# Fitting a minibinder to a mixed surface on MacB

How does a small protein cover greasy side chains when charged ones lie all around them? This is the problem posed by our site on MacB, the macrolide export ATP-binding/permease protein from Actinomycetes. Aromatic and aliphatic residues share the surface with aspartate, glutamate and arginine. Burying nonpolar groups generally pays, but stripping water from a charge is costly unless a partner takes its place.

Target sequence: MTVHPLVAREITFEYERSDRTILNGWSAEFPAGSMTGITGPSGTGKSTLLYILGLMLKPAAGEIAVEGVPVAHLHDAGRAQLRADTFGFVFQDAALDATRTVLDNVTEVALYRGQKRADLVGRAQELLERFGVDVPAHRKPGQVSGGQAQRIALCRALLNEPPIILADEPTGNLDPATSTMVVRALRDHAHAGATVIVVTHDPAVADACDIEMRLG

Starting minibinder, 68 residues: MSDPLGEIPPDVLEELRELLAEFIEEEDLDVEVTDEQIKAFWRRAQIYVPSDPESFAKDLVKYLKEQQ

Computed backbone of the complex, before any changes:
Amino acid sequence: MTVHPLVAREITFEYERSDRTILNGWSAEFPAGSMTGITGPSGTGKSTLLYILGLMLKPAAGEIAVEGVPVAHLHDAGRAQLRADTFGFVFQDAALDATRTVLDNVTEVALYRGQKRADLVGRAQELLERFGVDVPAHRKPGQVSGGQAQRIALCRALLNEPPIILADEPTGNLDPATSTMVVRALRDHAHAGATVIVVTHDPAVADACDIEMRLG
Amino acid sequence: MSDPLGEIPPDVLEELRELLAEFIEEEDLDVEVTDEQIKAFWRRAQIYVPSDPESFAKDLVKYLKEQQ
Repeated sequence: MTVHPLVAREITFEYERSDRTILNGWSAEFPAGSMTGITGPSGTGKSTLLYILGLMLKPAAGEIAVEGVPVAHLHDAGRAQLRADTFGFVFQDAALDATRTVLDNVTEVALYRGQKRADLVGRAQELLERFGVDVPAHRKPGQVSGGQAQRIALCRALLNEPPIILADEPTGNLDPATSTMVVRALRDHAHAGATVIVVTHDPAVADACDIEMRLG
Repeated sequence: MSDPLGEIPPDVLEELRELLAEFIEEEDLDVEVTDEQIKAFWRRAQIYVPSDPESFAKDLVKYLKEQQ
């Protein structure tokens, strides 16, 4: 057994509004090949923890290591590049760029990794077809259902086959077909060798994970 | 839902407009940038782009050039 792709050591954070310490010295290792569900009641800091694991927030104390390399001393630019190189993200709000086409949304990572967009178009179109995206790839998304938006966001997260995916309530308020598709896609990615971490309230999503970690 | 990425601060938005205007003119680009595009890009860039306005502006210009 070797280095885990993502390790958190002695992480501490607290929300002022809750009057409760959410985590004090929290540690976890996230193995490759597994989908880990982080569960717990609303307001326990699940999303904040996910953003700390994704290097979007700094914890009050503790450290993160990505692929065996501590990140504590990376500057903002180094942390951003590591996110672009190593992570995929799925949020509850699909966070599509309404000013760009569906295809541009899915291939956004090309900008951040210095990749030629043309090299990614074929895979992007294959993913869009596989996940049943009804909006034409060359059009802006416009007003789409939450299910269609999340399918596009899923394609975006999977495009570069990232070794780590972080998902925050990826199936919240979705139709059953889309929910099943999203969970299956994330689990398949994990079982192909990646690390997948899902924050969720949903017991069905938690049951689909290989590992469950409860907060609160 | 909590969204710690937040909205773009007004001071940052103004700085970005100025930087973008300079980069567009320097590069002799035929692009227009709206506040809507800056704000949309800001949300995604918080994941992948350094937060300083100069780096953000350079990456947004690069992104817009690829749209041409």

All structures and outcomes here come from computational prediction, and none has been measured in an experiment. Each mutant is made from the best design so far, called the parent, and is compared with it. Edits always refer to the binder.

## Helix 2, helix 3 and the loop between them

The first mutant carries P50Y, in the connecting loop. Computationally, it binds less favorably than the parent, which is the starting design. Neither can be placed reliably on the target, so contacts cannot explain the result. Proline restricts the backbone, and the loop may depend on that restraint.

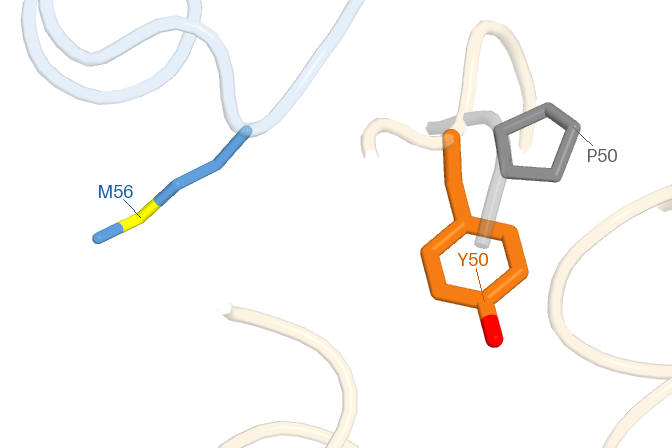
P50Y near target M56, with the old binder laid onto the new pose, the old side chain in gray, the new one in orange and the target's residues in blue. The close-ups each come from a single predicted structure, whose polar contacts are dashed; the text counts only contacts that most of the models share.

After A40F, in helix 2, the predicted affinity is about the same. A methyl group gives way to a large aromatic side chain, but the binding position is uncertain both before and after. The parent keeps its alanine.

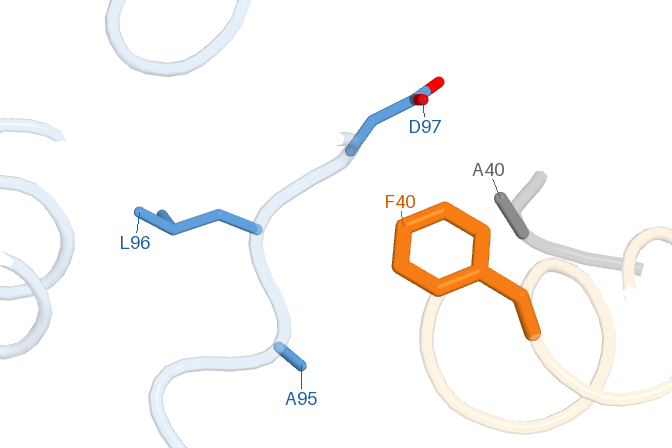
A40F with target A95, L96 and D97.

Relative to the parent, P50K is predicted to make a poorer binder. Again, no dependable pose emerges. An aromatic residue and a flexible cation both do worse here, which suggests that losing proline is the shared cost.

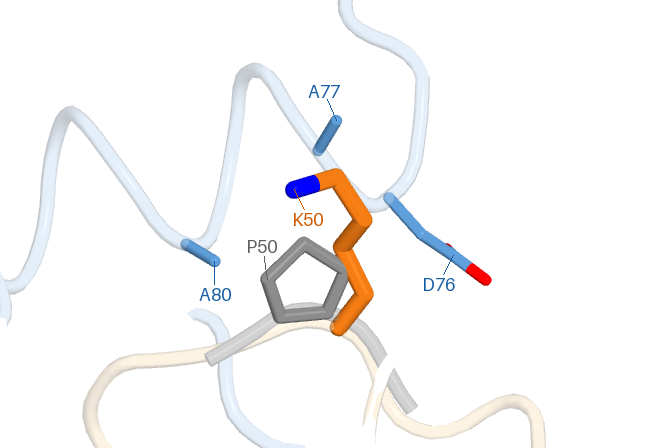
P50K with target D76, A77 and A80.

For E66F, in helix 3, the prediction is essentially no change from the parent. This mutant does have a defined position, with its new ring against target A110, L111 and R117. Gaining a plausible contact is thus not always enough, and the edit is not kept.

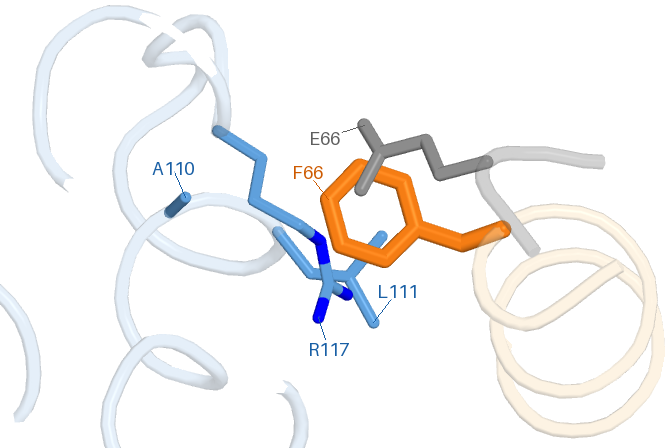
E66F with target A110, L111 and R117.

The verdict on A40K is poorer predicted binding. The edit puts a long, positively charged side chain on helix 2, where phenylalanine is tolerated. Charge may be the difficulty, but with no trustworthy pose for parent or mutant, that remains a guess.

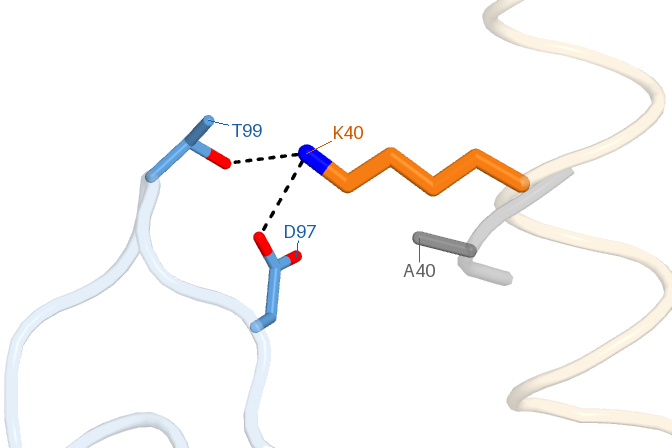
A40K with target D97 and T99.

Computationally, the mutant carrying D59Y, in helix 3, binds far more favorably than the parent. Where the parent has no settled position, the mutant rests Y59 against target L111 and Y112. Aspartate is expensive to bury beside such residues, whereas tyrosine offers them a broad, largely nonpolar face. That match plausibly anchors the helix. D59Y is carried forward in the new parent.

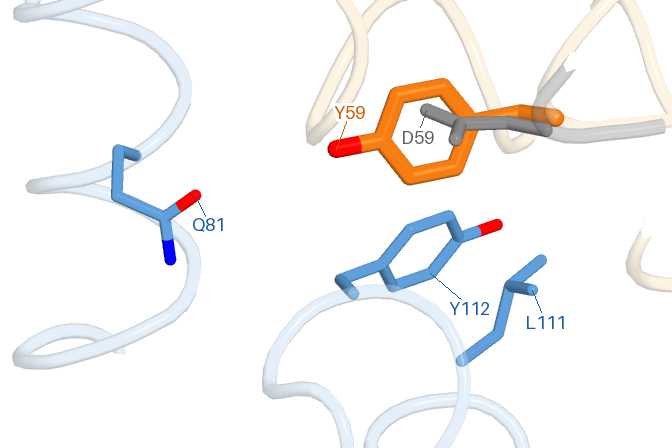
D59Y with target Q81, L111 and Y112.

## The two ends of the binder

After S2N, in the N-terminal loop, the computed affinity is about the same. Serine has no lasting contact with the target, and asparagine only grazes target L57. Elsewhere, binder P4 meets target M56 and binder E66 forms a salt bridge with target R100. These additions bring no clear benefit, so S2 stays.

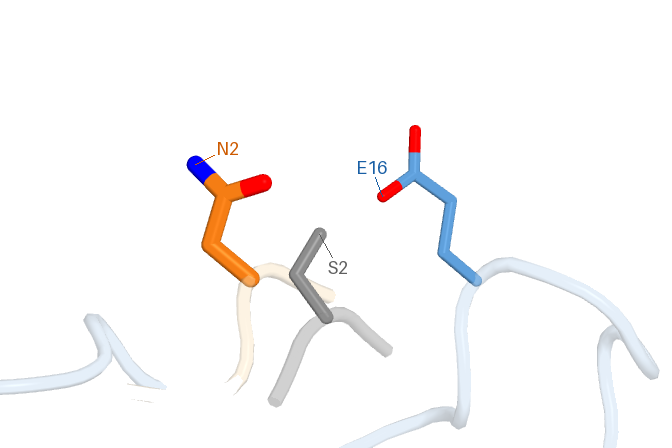
S2N with target E16.

Relative to the parent, Q67M, at the end of helix 3, gives a poorer predicted binder. Glutamine lies against target R100 and hydrogen-bonds to target D104. Methionine touches both, along with target R117, but cannot donate that bond.

Contacts also shift farther away. Binder R44 and Y63 gain packing against target E108, while binder E36 and Q37 lose target T99 and binder A40 loses target D97. The cost may come from the missing polar bond, the loosened helix 2 or both. The parent is unchanged.

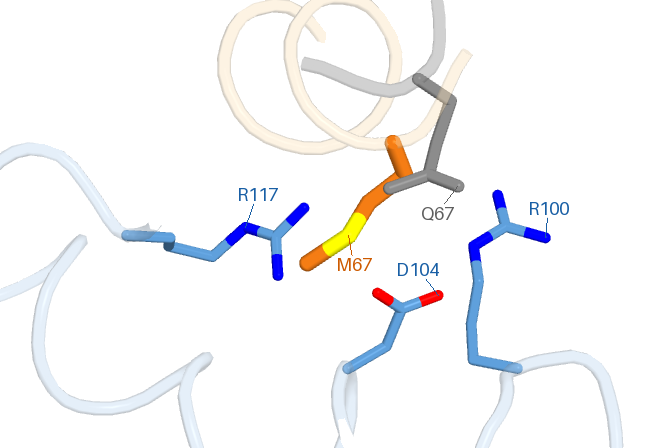
Q67M with target R100, D104 and R117.

## The faces of helices 2 and 3

For R44Y, in helix 2, the prediction is an improvement on the parent. Arginine contacts target A95 and forms a salt bridge with target E108, but it also presses against target R156, another positive charge. Tyrosine gives up the salt bridge, lies against R156 and hydrogen-bonds to it. Replacing repulsion with a neutral partner probably outweighs the lost ion pair.

Elsewhere, binder Y48 gains contact with target V109, binder K62 hydrogen-bonds to the backbone of target L111, and binder Y63 hydrogen-bonds to target D104. Binder Q67 loses its packing with target R100. The parent now carries R44Y/D59Y.

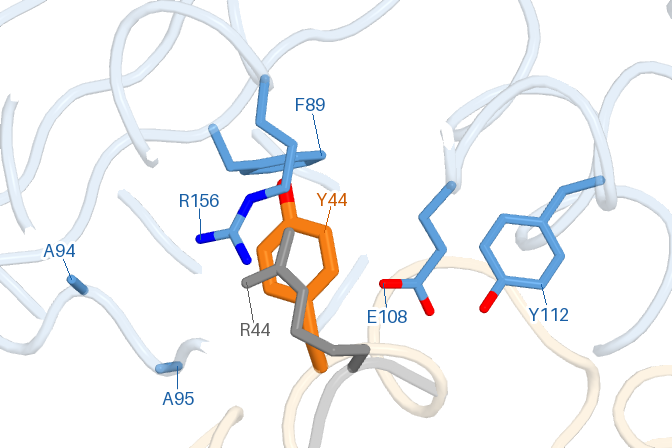
R44Y with target F89, A94, A95, E108, Y112 and R156.

With Y63W, in helix 3, predicted binding is essentially unaffected. Tyrosine contacts target R100, D104, L111 and R117. The larger tryptophan keeps these neighbors and adds target E108, but loses the hydrogen bond to D104. The bond from binder K62 to target L111 also goes, as does a salt bridge between binder E66 and target R117. Extra packing may simply offset the lost polar contacts. The edit is not kept.

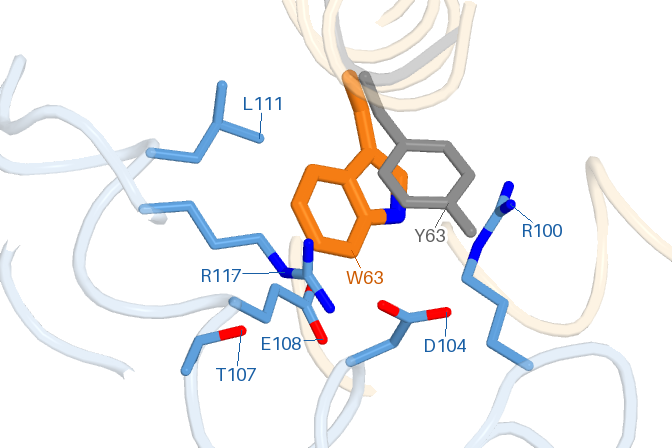
Y63W with target R100, D104, T107, E108, L111 and R117.

Computationally, the mutant carrying Y48A, in helix 2, binds less favorably than the parent. Tyrosine nestles among target R83, A84, F89, V109 and Y112, whereas alanine reaches only A84 and Y112. The likely cost is a poorly filled, largely nonpolar pocket.

The effects spread. Binder Y44 gains contact with target V109 but loses its hydrogen bond to target R156. Binder L5 leaves target A95, and binder K62 loses its bond to target L111. A new hydrogen bond from binder Q67 to target D104 does not make up the difference, and Y48 stays.

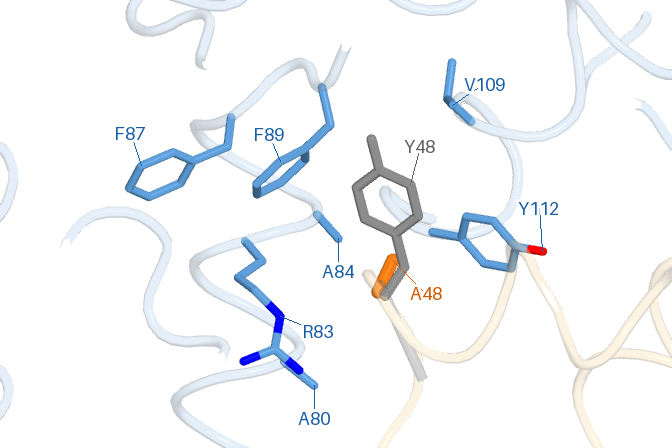
Y48A with target A80, R83, A84, F87, F89, V109 and Y112.

After Y44A/A45M/P50I, in helix 2 and the following loop, the predicted affinity is far lower. In the parent, Y44 bonds to target R156, A45 lightly brushes target E108 and Y112, and P50 sits against target A77 and A80. The mutant can no longer be placed with confidence.

Removing the tyrosine, crowding a small residue's position and freeing the loop could each do harm. Because the edits come together, none can be singled out. All are discarded.

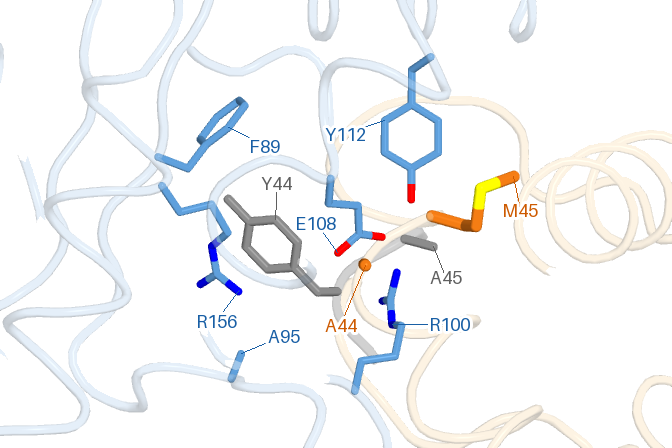
Y44A/A45M with target F89, A95, R100, E108, Y112 and R156.

Relative to the parent, Q46R/Y63R/Q67D is predicted to make a better binder. Position 46, in helix 2, only skims target R83 as either glutamine or arginine. On helix 3, R63 trades the tyrosine's contact and hydrogen bond with target D104 for salt bridges to target D97 and E108. It still lies against target R100, L111 and R117, and its backbone hydrogen-bonds to R117. Binder Q67 makes only glancing contact with target D104 and R117, whereas D67 forms salt bridges with target R100 and R117.

Binder E66 also gains packing with target R117, while binder K62 loses its bond to target L111. Notice that the new R63 sits near a like charge, target R100, which the surrounding acids may help to offset. A complementary charge network is a reasonable explanation for the gain, although no mutant isolates any of these edits. All three enter the parent.

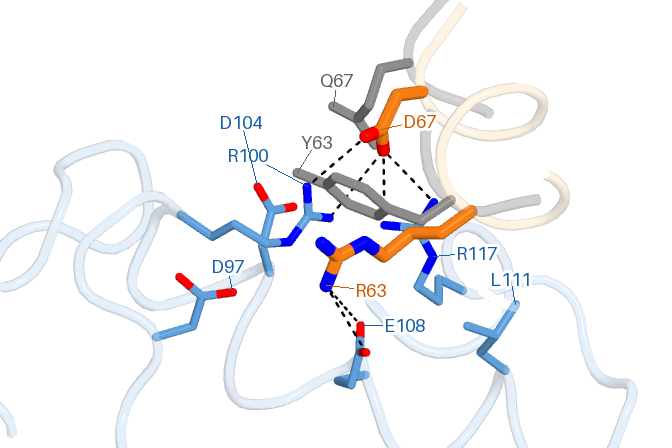
Y63R/Q67D with target D97, R100, D104, E108, L111 and R117.

## The N-terminal edge and helix 1

For M1P, the prediction is no real change from the parent. Methionine, at the tip of the N-terminal loop, rests on target M56, while proline only brushes target Y15. Chain ends are often mobile, which may be why this contact seems dispensable. The parent keeps M1.

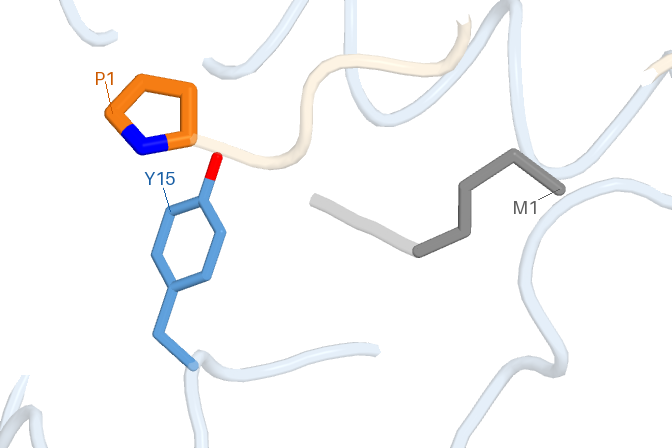
M1P near target Y15, with the old binder laid onto the new pose.

With M1P/E14A/D28G, predicted binding is largely unaffected. This time proline exchanges the methionine's contact with target M56 for a faint one with target L57. Binder positions 14, in helix 1, and 28, in a loop, make no persistent target contact before or after. Binder F41 gains contact with target Y112, to no evident advantage. These edits are not carried forward.

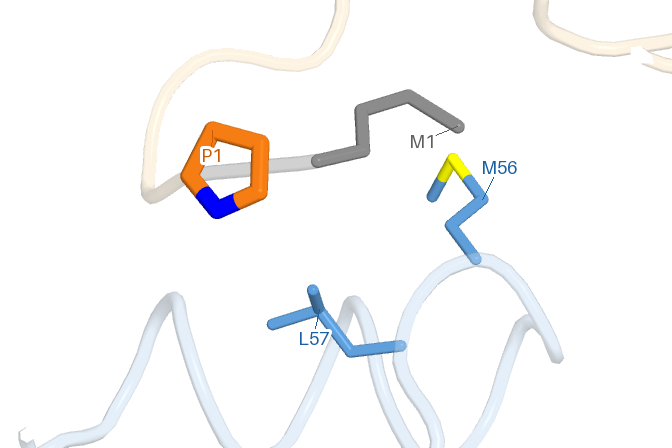
M1P with target M56 and L57.

## The interface as a whole

The best design carries R44Y/Q46R/D59Y/Y63R/Q67D. It is predicted to bind far better than the starting design, and its interface is modelled with confidence.

Final sequence: MSDPLGEIPPDVLEELRELLAEFIEEEDLDVEVTDEQIKAFWRYARIYVPSDPESFAKYLVKRLKEDQ

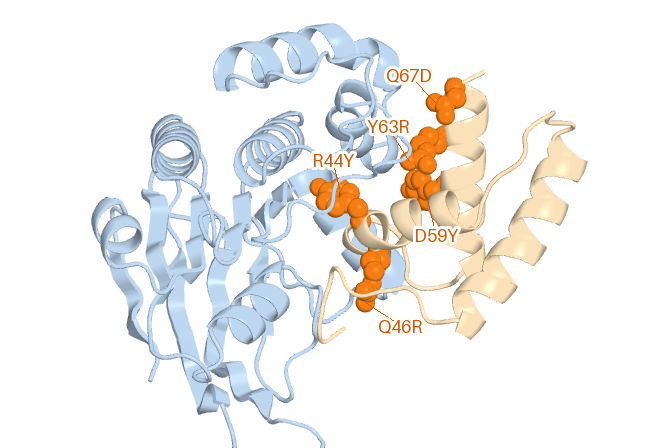
The whole final complex, with the target in pale blue, the binder in pale orange and the side chains that differ from the start as orange spheres.

What does MacB want from a binder? The predictions favor aromatic side chains over its nonpolar surface: binder Y59 against target L111 and Y112, and binder Y48 among target F89, V109 and Y112. Binder P4, L5 and I47 cover the patch around target F91, though no edit tests them. Beside target R156, position 44 does better with a neutral, hydrogen-bonding ring than with arginine.

At the end of helix 3, the predictions favor matched charges, tested only as a group with Q46R: arginine at 63 facing target D97 and E108, and aspartate at 67 facing target R100 and R117. Larger rings at binder positions 40, 63 and 66 offer no clear gain, nor do the edits tried at the N-terminus. The predictions argue against replacing binder P50, shrinking Y48 to alanine, or placing lysine at 40 or methionine at 67.